A binder at this site on glycerate kinase from Mycobacterium sp. Root135 had two chemical problems to solve: pairing with the backbone of an exposed strand, and covering the oily surface beside it, which had charged residues around its rim. Every structure and binding effect described here was predicted by computation, not measured.

Target sequence: MGCTEIVLALGGSVSTDGGAGMLHALGAMLHSLRGRPLTLGINAIGNAAYLDLAGLDPRVANTTFTVVADVTNPLLGPYGAATAFGPSKGATHAQVVILERRLRGWSELVNAATGTDMTLTPGAGAAGGTGFAAMAVLGANFRHLVTPANPIVLDNP

Starting binder, 63 residues: MVYVAVADDKAVIDADDPEDRGKIIRLLIAGKDIDIEPGSNEEYEELFKRRFGEPPTEVRRVV

Predicted starting complex, target first:
Amino acid sequence: MGCTEIVLALGGSVSTDGGAGMLHALGAMLHSLRGRPLTLGINAIGNAAYLDLAGLDPRVANTTFTVVADVTNPLLGPYGAATAFGPSKGATHAQVVILERRLRGWSELVNAATGTDMTLTPGAGAAGGTGFAAMAVLGANFRHLVTPANPIVLDNP
Amino acid sequence: MVYVAVADDKAVIDADDPEDRGKIIRLLIAGKDIDIEPGSNEEYEELFKRRFGEPPTEVRRVV
Repeated sequence: MGCTEIVLALGGSVSTDGGAGMLHALGAMLHSLRGRPLTLGINAIGNAAYLDLAGLDPRVANTTFTVVADVTNPLLGPYGAATAFGPSKGATHAQVVILERRLRGWSELVNAATGTDMTLTPGAGAAGGTGFAAMAVLGANFRHLVTPANPIVLDNP
Repeated sequence: MVYVAVADDKAVIDADDPEDRGKIIRLLIAGKDIDIEPGSNEEYEELFKRRFGEPPTEVRRVV
């Protein structure tokens, strides 16, 4: 019997992809205007017409997800994933602008597919935008893990 | 890098690669074994206890 309650501890991410890689491994796909599947990733968003969730693992619907992070940053804006955390992952100022634009395009695809808009929700920017994908697509609840004496220590690259 | 703390139908996971995160979720919800080295990590044990009110029976690390 599989897990039905999962906590995603969002300490960091090797990429700022809005959670696209996580959703891809779970069966989500981007499609072009002609309906042709695209390799899912932040770089494919410019050619995508919609996010197709039909292939999402059906067990996700029977699973309760909780996102736990030590940051409350939203996905977009001056405190968003690209601007707040991109430089510490090696992004130049120009790359941050490109990442912000790509994350915005990604969020529009997700919002259309789910009928929600989690872009400004606290924690959406955690782990390169994984918080956003988890809340919008997996229905995750967010928990800000703050302990004044013992902050959570997540394994960092 | 992946850490997984589990007990019964409950898990805590931390993965820094987005694809790995999704793959581990998929294995966990399918009830499939994750072939990884045993490891201990107090942080994920405490997070599991905090969320679920009980300790995990196993903590695993993937490198």

The binder's second strand paired with the target's Glu5, Val7 and Ala9. Its first helix lay across the target's Leu8, Met22, Leu26 and Phe65, and its second helix covered Val7. Below, replaced binder residues are spelled out, and three-letter names belong to the target unless marked otherwise. The starting binder was the first running best.

## Mutant 1

The replacements were aspartate 14 to arginine, proline 18 to valine, isoleucine 25 to phenylalanine and alanine 30 to leucine. The proline had rested on Asp17 and Gly21, and the isoleucine on Leu8, Met22, Leu26 and Phe65. Predicted binding dropped sharply. The binder shifted, the valine made no steady contact and the phenylalanine kept only Leu26, suggesting an unseated first helix.

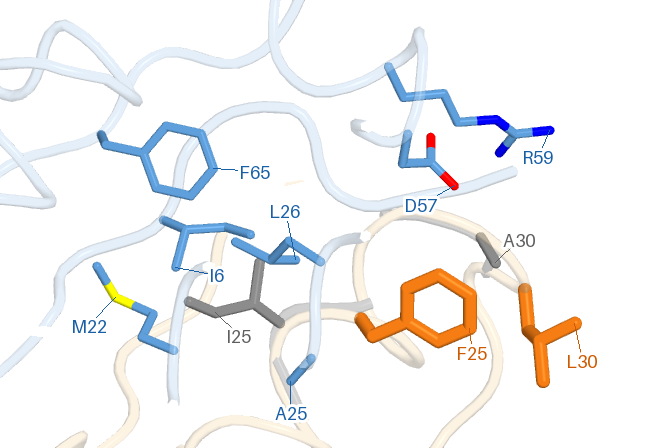
Isoleucine 25 to phenylalanine and alanine 30 to leucine near Leu26 and Arg59, with old side chains gray, new ones orange and target residues blue. Throughout, dashed lines are the polar contacts of just the one model drawn; only those that persist from model to model count as bonds in the text.

## Mutant 2

This mutant combined aspartate 9 to valine, arginine 21 to glutamine, isoleucine 25 to valine and arginine 51 to glycine. Arginine 21 had touched Leu10, Met22 and Thr130, and arginine 51 had paired with Glu5. Grafting these onto the running best greatly loosened its predicted grip. No reliable placement emerged, perhaps because several contacting side chains shrank together.

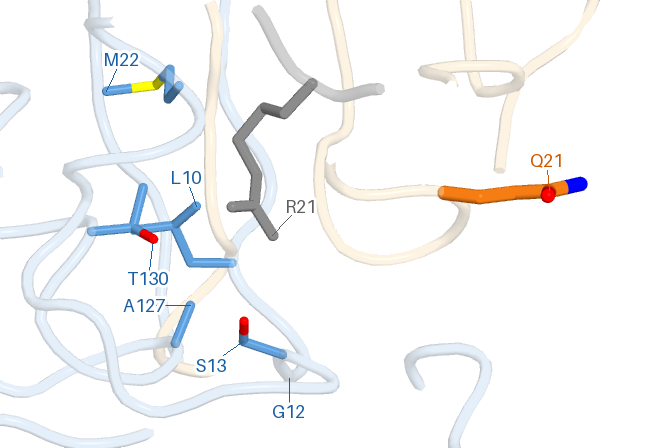
Arginine 21 to glutamine, laid onto the earlier pose near Leu10, Met22 and Thr130.

## Mutant 3

The changes were arginine 21 to tyrosine, glycine 39 to valine, arginine 50 to glutamate and arginine 51 to glutamine. Arginine 21 had hydrogen-bonded to Gly12 and Thr130, while arginine 51 had sat near the like-charged Arg143. Relative to the running best, the set was predicted to favor complex formation, and all four were carried forward.

The tyrosine lay against Leu8, Leu10 and Met22 and hydrogen-bonded to the Ala9 backbone. The glutamate formed a salt bridge with Arg143, and the glutamine hydrogen-bonded to Arg143 and Thr66. A ring on oily surface and relief of repulsion were both plausible contributors, though neither was tested alone.

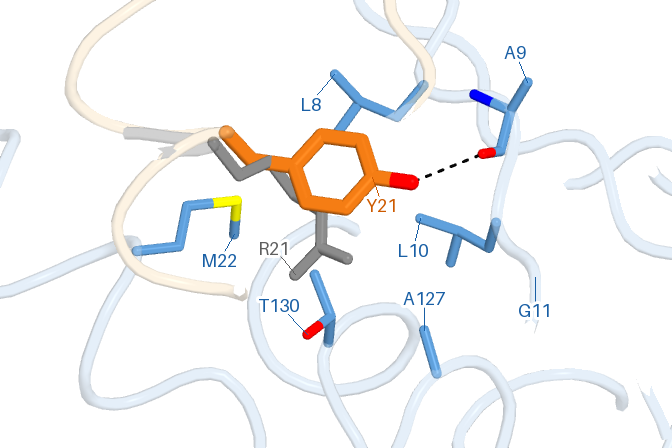
Arginine 21 to tyrosine beside Leu8, Ala9, Leu10 and Met22.

## Mutant 4

Here the replacements were valine 6 to threonine, aspartate 14 to alanine, aspartate 17 to serine and arginine 60 to phenylalanine. The aspartates had grazed Ala9 and leaned on Val14, respectively; the others had no steady contact. This variant was a keeper, predicted to bind far better, and became the running best. The new side chains hardly met the target, although the binder's Pro18 gained packing against Met22. The contacts did not explain so large a gain.

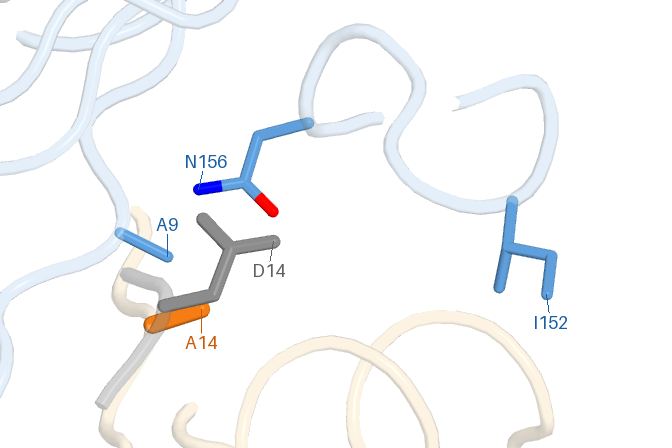
Aspartate 14 to alanine near Ala9, Ile152 and Asn156.

## Mutant 5

This mutant carried alanine 11 to glycine, aspartate 16 to asparagine, glutamate 46 to glycine and phenylalanine 52 to leucine. The alanine had paired with the target strand, and the phenylalanine had covered Glu5 and Val7. Against the running best, predicted binding was much weaker. The pairing survived, but the leucine lost contact and the binder's Ile13 left Ile6 and Leu8. Flexible glycines may also have unsettled the strand and helix.

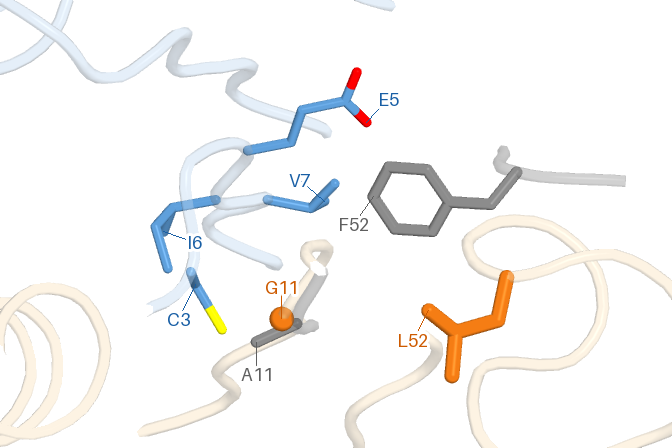
Alanine 11 to glycine and phenylalanine 52 to leucine beside Glu5 and Val7.

## Mutant 6

The replacements were valine 12 to threonine, glycine 31 to proline, glutamate 43 to isoleucine and tyrosine 44 to phenylalanine. The valine had touched Val7, and the glutamate Ile152. Set against the running best, this was a much weaker predicted binder. The isoleucine missed Ile152, and the salt bridge to Arg143 disappeared. The threonine still met Val7, where its hydroxyl may have been a poor match.

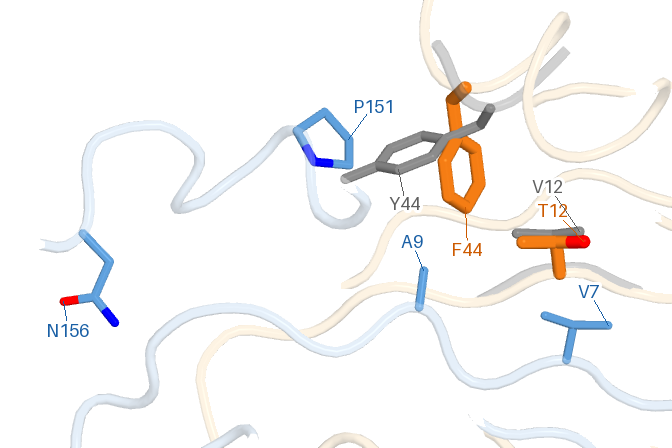
Valine 12 to threonine and tyrosine 44 to phenylalanine near Val7 and Pro151.

## Mutant 7

The set comprised tyrosine 21 to phenylalanine, glycine 22 to leucine, glutamate 43 to asparagine and phenylalanine 52 to leucine. The tyrosine had bonded to Ala9, and the glycine had barely reached the target's helix. Modelled binding fell steeply. Lacking a hydroxyl, the new ring lost that bond, and it also left Met22. Leucine 22 pressed on Gly21, Met22 and Ala25, possibly pushing the binder's Pro18 away from Asp17 and Gly21.

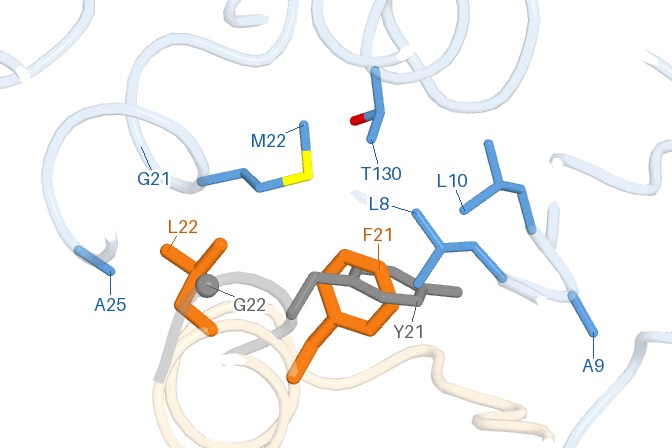
Tyrosine 21 to phenylalanine and glycine 22 to leucine near Ala9, Met22 and Ala25.

## Mutant 8

This mutant combined alanine 11 to lysine, isoleucine 25 to asparagine, glutamate 43 to isoleucine and glutamate 50 to methionine. Isoleucine 25 had sat among Leu8, Leu26 and Phe65, and glutamate 50 against Arg143. Adding these changes greatly loosened the predicted grip. The asparagine put a polar amide against Ile6 and Phe65, probably at a cost, and the binder's Asp9 lost its hydrogen bonds to Thr4 and Glu5.

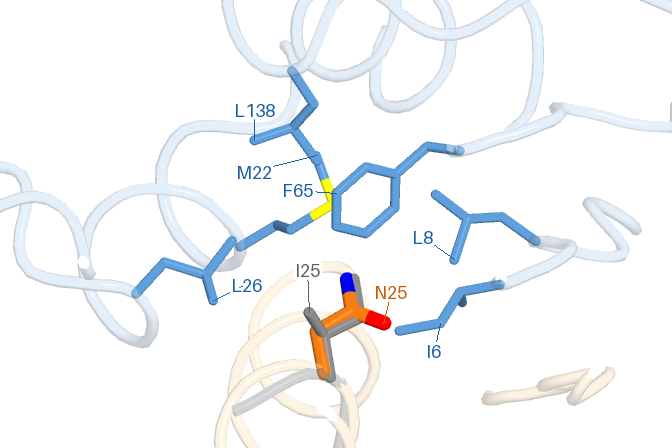
Isoleucine 25 to asparagine among Ile6, Leu8, Leu26 and Phe65.

## Mutant 9

The changes were aspartate 9 to leucine, aspartate 16 to glutamate, isoleucine 25 to phenylalanine and glutamate 46 to leucine. Aspartate 9 had bonded to Thr4, and the isoleucine had occupied the oily pocket. Relative to the running best, they seemed to strongly disfavor the modelled complex. The ring reached further, adding Ile6, Met22 and Leu138, while the binder's Ile29 left Val60. Broader contact may not have meant a better fit.

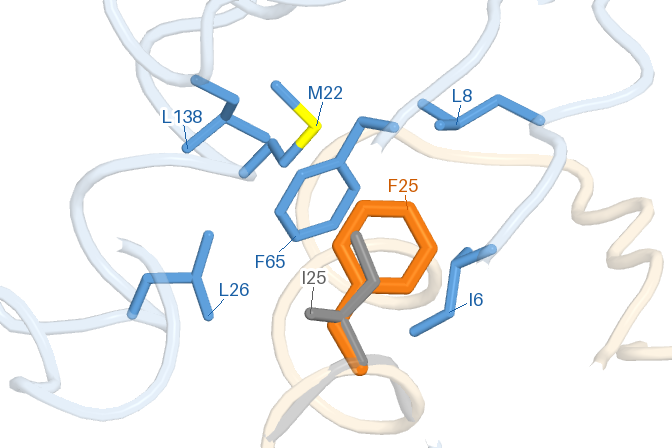
Isoleucine 25 to phenylalanine among Ile6, Met22, Phe65 and Leu138.

## Mutant 10

The replacements were isoleucine 29 to glutamate, asparagine 41 to aspartate, threonine 57 to serine and glutamate 58 to arginine. Only the isoleucine had steadily touched the target, at Asp57, Arg59, Val60 and Thr63. The variant was dropped, with far worse predicted binding. Glutamate 29 hydrogen-bonded to Thr63 but left Asp57 and Val60, probably a poor exchange for nonpolar packing. The salt bridge to Arg143 also vanished.

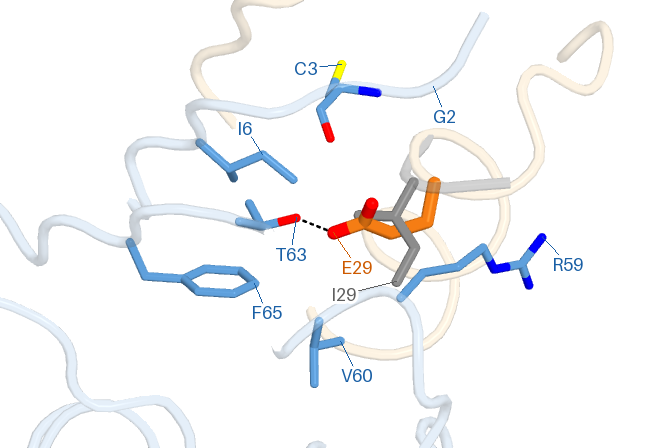
Isoleucine 29 to glutamate near Arg59, Val60 and Thr63.

## Mutant 11

This mutant carried lysine 10 to arginine, isoleucine 25 to methionine, glutamate 46 to isoleucine and glutamate 50 to arginine. The lysine had leaned on Glu5, the isoleucine on the pocket and glutamate 50 on Arg143. Versus the running best, it was predicted to be much weaker. A salt bridge formed with Glu5 and the methionine reached Leu138, but position 50 lost contact. The binder's Ile13 and Ile29 also shed contacts, hinting at disturbed packing.

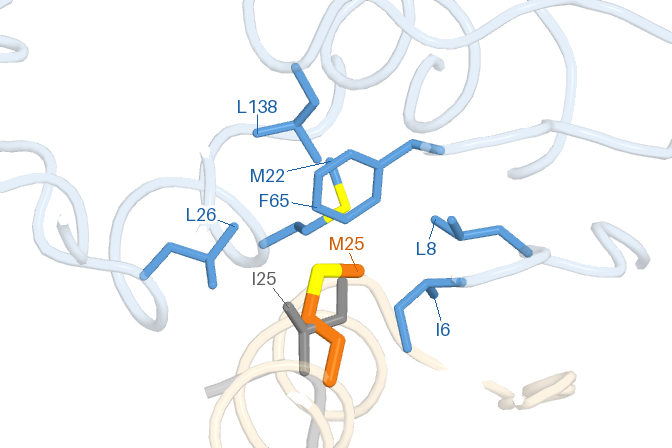
Isoleucine 25 to methionine among Leu8, Met22, Phe65 and Leu138.

## Mutant 12

The set was aspartate 9 to tyrosine, isoleucine 13 to valine, glutamate 50 to histidine and glutamine 51 to valine. The aspartate had bonded to Thr4, the isoleucine had touched Ile6 and Leu8, and the other two had engaged Arg143. Set against the running best, this was a roughly equivalent predicted binder and was not adopted. Backbone pairing held, the tyrosine lay on Met1 and Cys3, and the histidine hydrogen-bonded to Arg143. The salt bridge therefore appeared dispensable here.

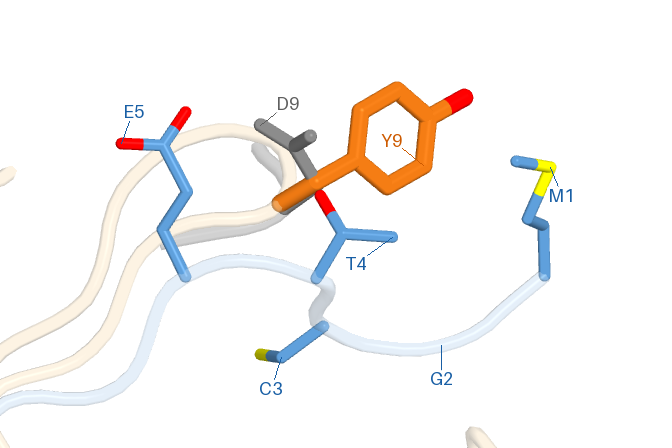
Aspartate 9 to tyrosine beside Met1, Cys3, Thr4 and Glu5.

## Mutant 13

The changes were isoleucine 13 to tyrosine, tyrosine 21 to methionine, isoleucine 25 to aspartate and leucine 28 to tyrosine. The first three had surrounded Leu8, and the leucine had touched Cys3. Predicted binding dropped heavily, and the binder could not be placed with confidence. Crowding and a charge in the oily pocket were plausible causes.

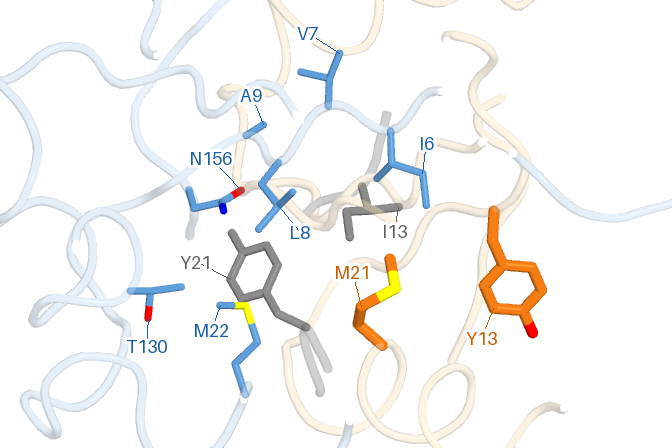
Isoleucine 13 to tyrosine and tyrosine 21 to methionine, laid onto the earlier pose near Leu8 and Met22.

## Mutant 14

This mutant combined alanine 11 to proline, leucine 28 to arginine, glutamate 43 to aspartate and leucine 47 to methionine. The alanine had paired with Glu5 and Val7, and the leucines had touched Cys3 and Val68. Grafting them in loosened the predicted grip severely, leaving no trustworthy pose. Proline lacks a backbone NH, so it probably disrupted the strand pairing.

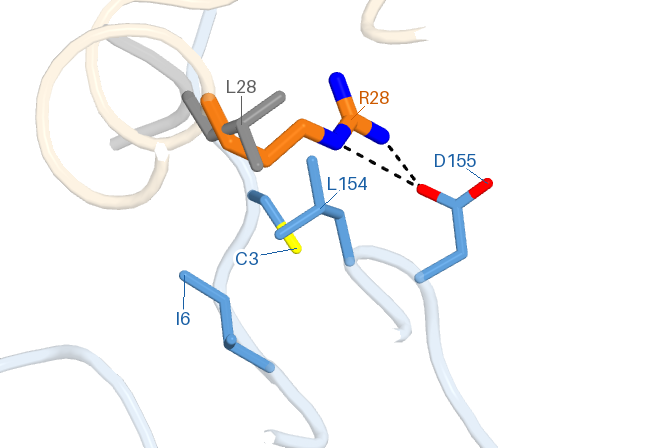
Leucine 28 to arginine with Cys3, Ile6, Leu154 and Asp155.

## Mutant 15

The replacements were arginine 26 to lysine, isoleucine 29 to leucine, glycine 31 to aspartate and glutamate 50 to arginine. Arginine 26 had engaged Ala25, Leu26 and Asp57, the isoleucine Val60 and its neighbors, and the glutamate Arg143. The set was predicted to strongly disfavor complex formation. The lysine kept the Asp57 salt bridge but lost its packing, the leucine missed Val60, and arginine 50 faced Arg143. Several small losses may have added up.

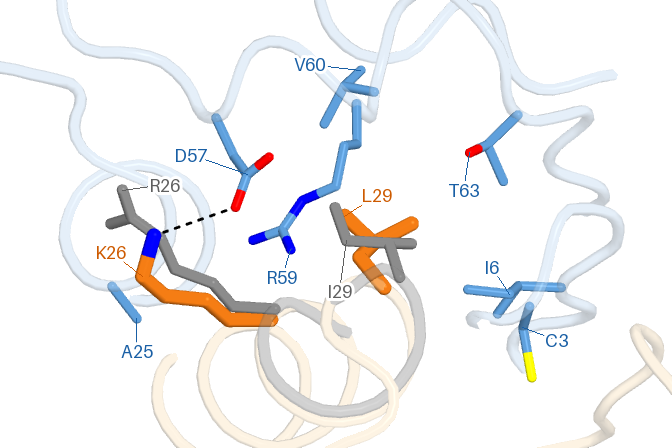
Isoleucine 29 to leucine and arginine 26 to lysine near Asp57, Arg59 and Val60.

## Mutant 16

This mutant carried lysine 10 to glutamate, aspartate 16 to valine, isoleucine 25 to arginine and arginine 26 to proline. The lysine had touched Glu5, the isoleucine the pocket and the arginine Asp57. It was discarded, with far worse predicted binding and no dependable pose. A charge in the pocket, a helix-breaking proline or repulsion from Glu5 could each have contributed.

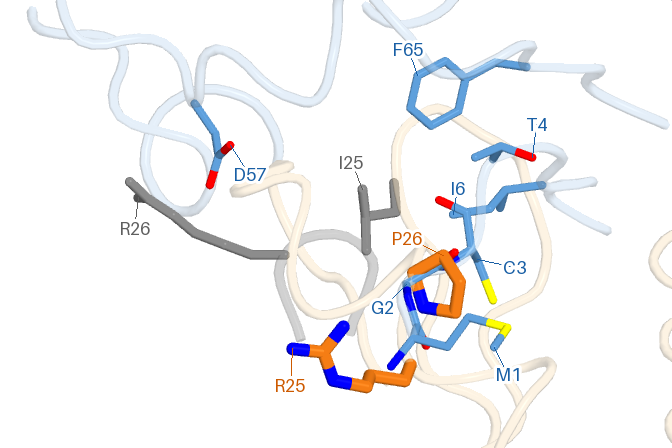
Isoleucine 25 to arginine and arginine 26 to proline, laid onto the earlier pose with Ile6, Asp57 and Phe65.

## Mutant 17

The changes were glutamate 19 to serine, isoleucine 25 to methionine, isoleucine 29 to methionine and phenylalanine 52 to histidine. The glutamate had touched Gly21, the isoleucines the pocket and its rim, and the phenylalanine Glu5 and Val7. Compared with the running best, predicted binding was much weaker. Both methionines kept the old partners, but the histidine lost contact and the binder's Ile13 left Leu8. Reduced cover of the target strand was a possible cause.

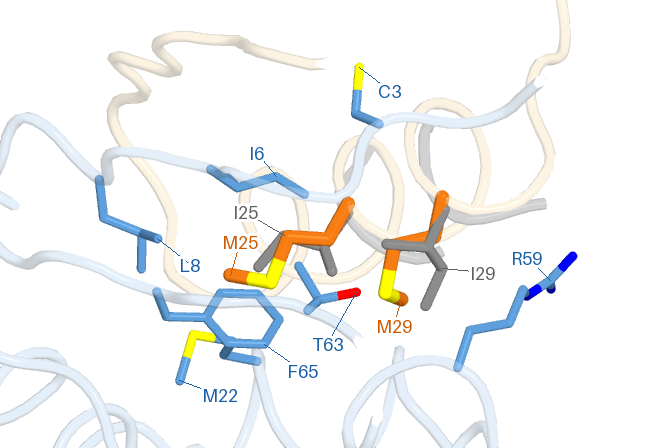
Isoleucines 29 and 25 to methionine near Leu8, Arg59, Thr63 and Phe65.

## Mutant 18

The set was lysine 10 to methionine, arginine 26 to tryptophan, glutamate 46 to asparagine and glutamate 50 to lysine. The arginine and glutamate 50 had formed salt bridges with Asp57 and Arg143. This variant was about equal to the running best in predicted binding and was not kept. The tryptophan lay on Asp57 and hydrogen-bonded to it, while lysine 50 rested against Arg143 despite their like charges. Neither salt bridge seemed essential.

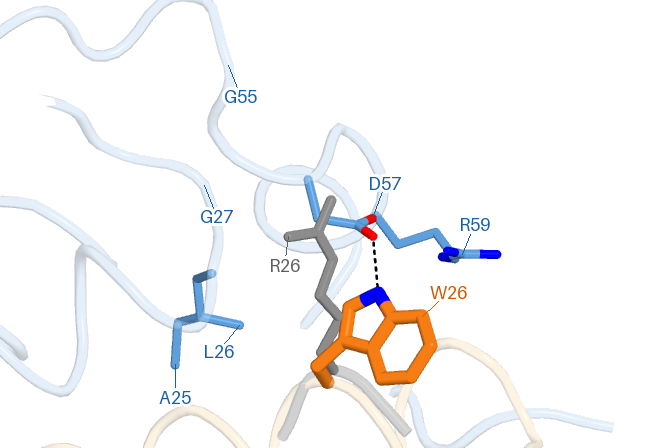
Arginine 26 to tryptophan beside Leu26, Asp57 and Arg59.

## Mutant 19

The replacements were lysine 10 to leucine, alanine 11 to asparagine, isoleucine 29 to tyrosine and glutamate 46 to methionine. The lysine and alanine had met the target strand, and the isoleucine the rim around Val60. Computed binding fell sharply. The tyrosine added hydrogen bonds to Arg59 and Thr63, but the binder's Asp9 lost its bonds to Thr4. Extra bulk at position 11 may have displaced that end of the strand.

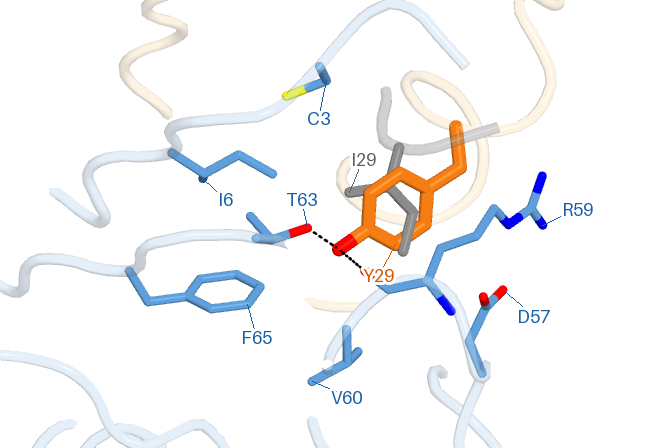
Isoleucine 29 to tyrosine near Asp57, Arg59, Val60 and Thr63.

## What the predictions favored

The best design was mutant 4, which included the replacements of mutant 3. It had a confidently modelled interface and was predicted to bind far better than the start.

Final binder: MVYVATADDKAVIAADSPEDYGKIIRLLIAGKDIDIEPVSNEEYEELFKEQFGEPPTEVFRVV

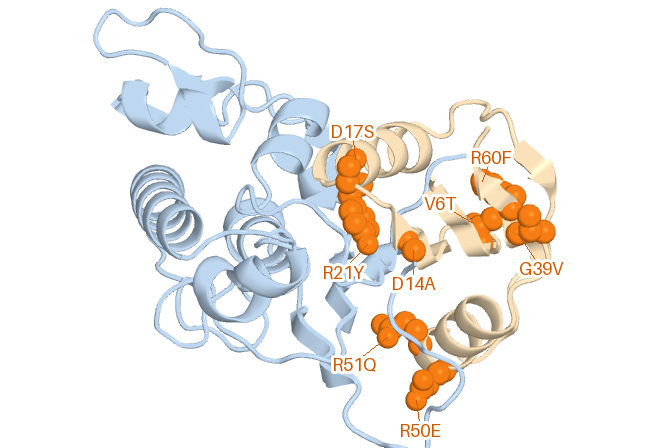
The final complex, with the target pale blue, the binder pale orange and side chains that differ from the start as orange spheres.

Because replacements always came in groups, each positional preference was an inference. The predictions favored backbone pairing from binder positions 9, 11 and 13 to the target's Thr4 through Ala9, with a small alanine at 11 and nonpolar branched side chains at 12 and 13. On the first helix they favored the binder's Pro18, Tyr21 for its ring and hydroxyl, and Ile25 and Ile29 for the pocket and its rim. Every mutant that replaced either isoleucine fared far worse, even when it added contacts. The same held for the binder's Phe52, over the target's Val7, and its Glu43, against Ile152.

The side chains at binder positions 9, 10, 26, 50 and 51 had more latitude, although the best design met the target's Arg143 with an acid and a neutral amide. The predictions argued against polar or charged groups at position 25, extra bulk at 11 or 22, and new prolines within the paired strand or the first helix.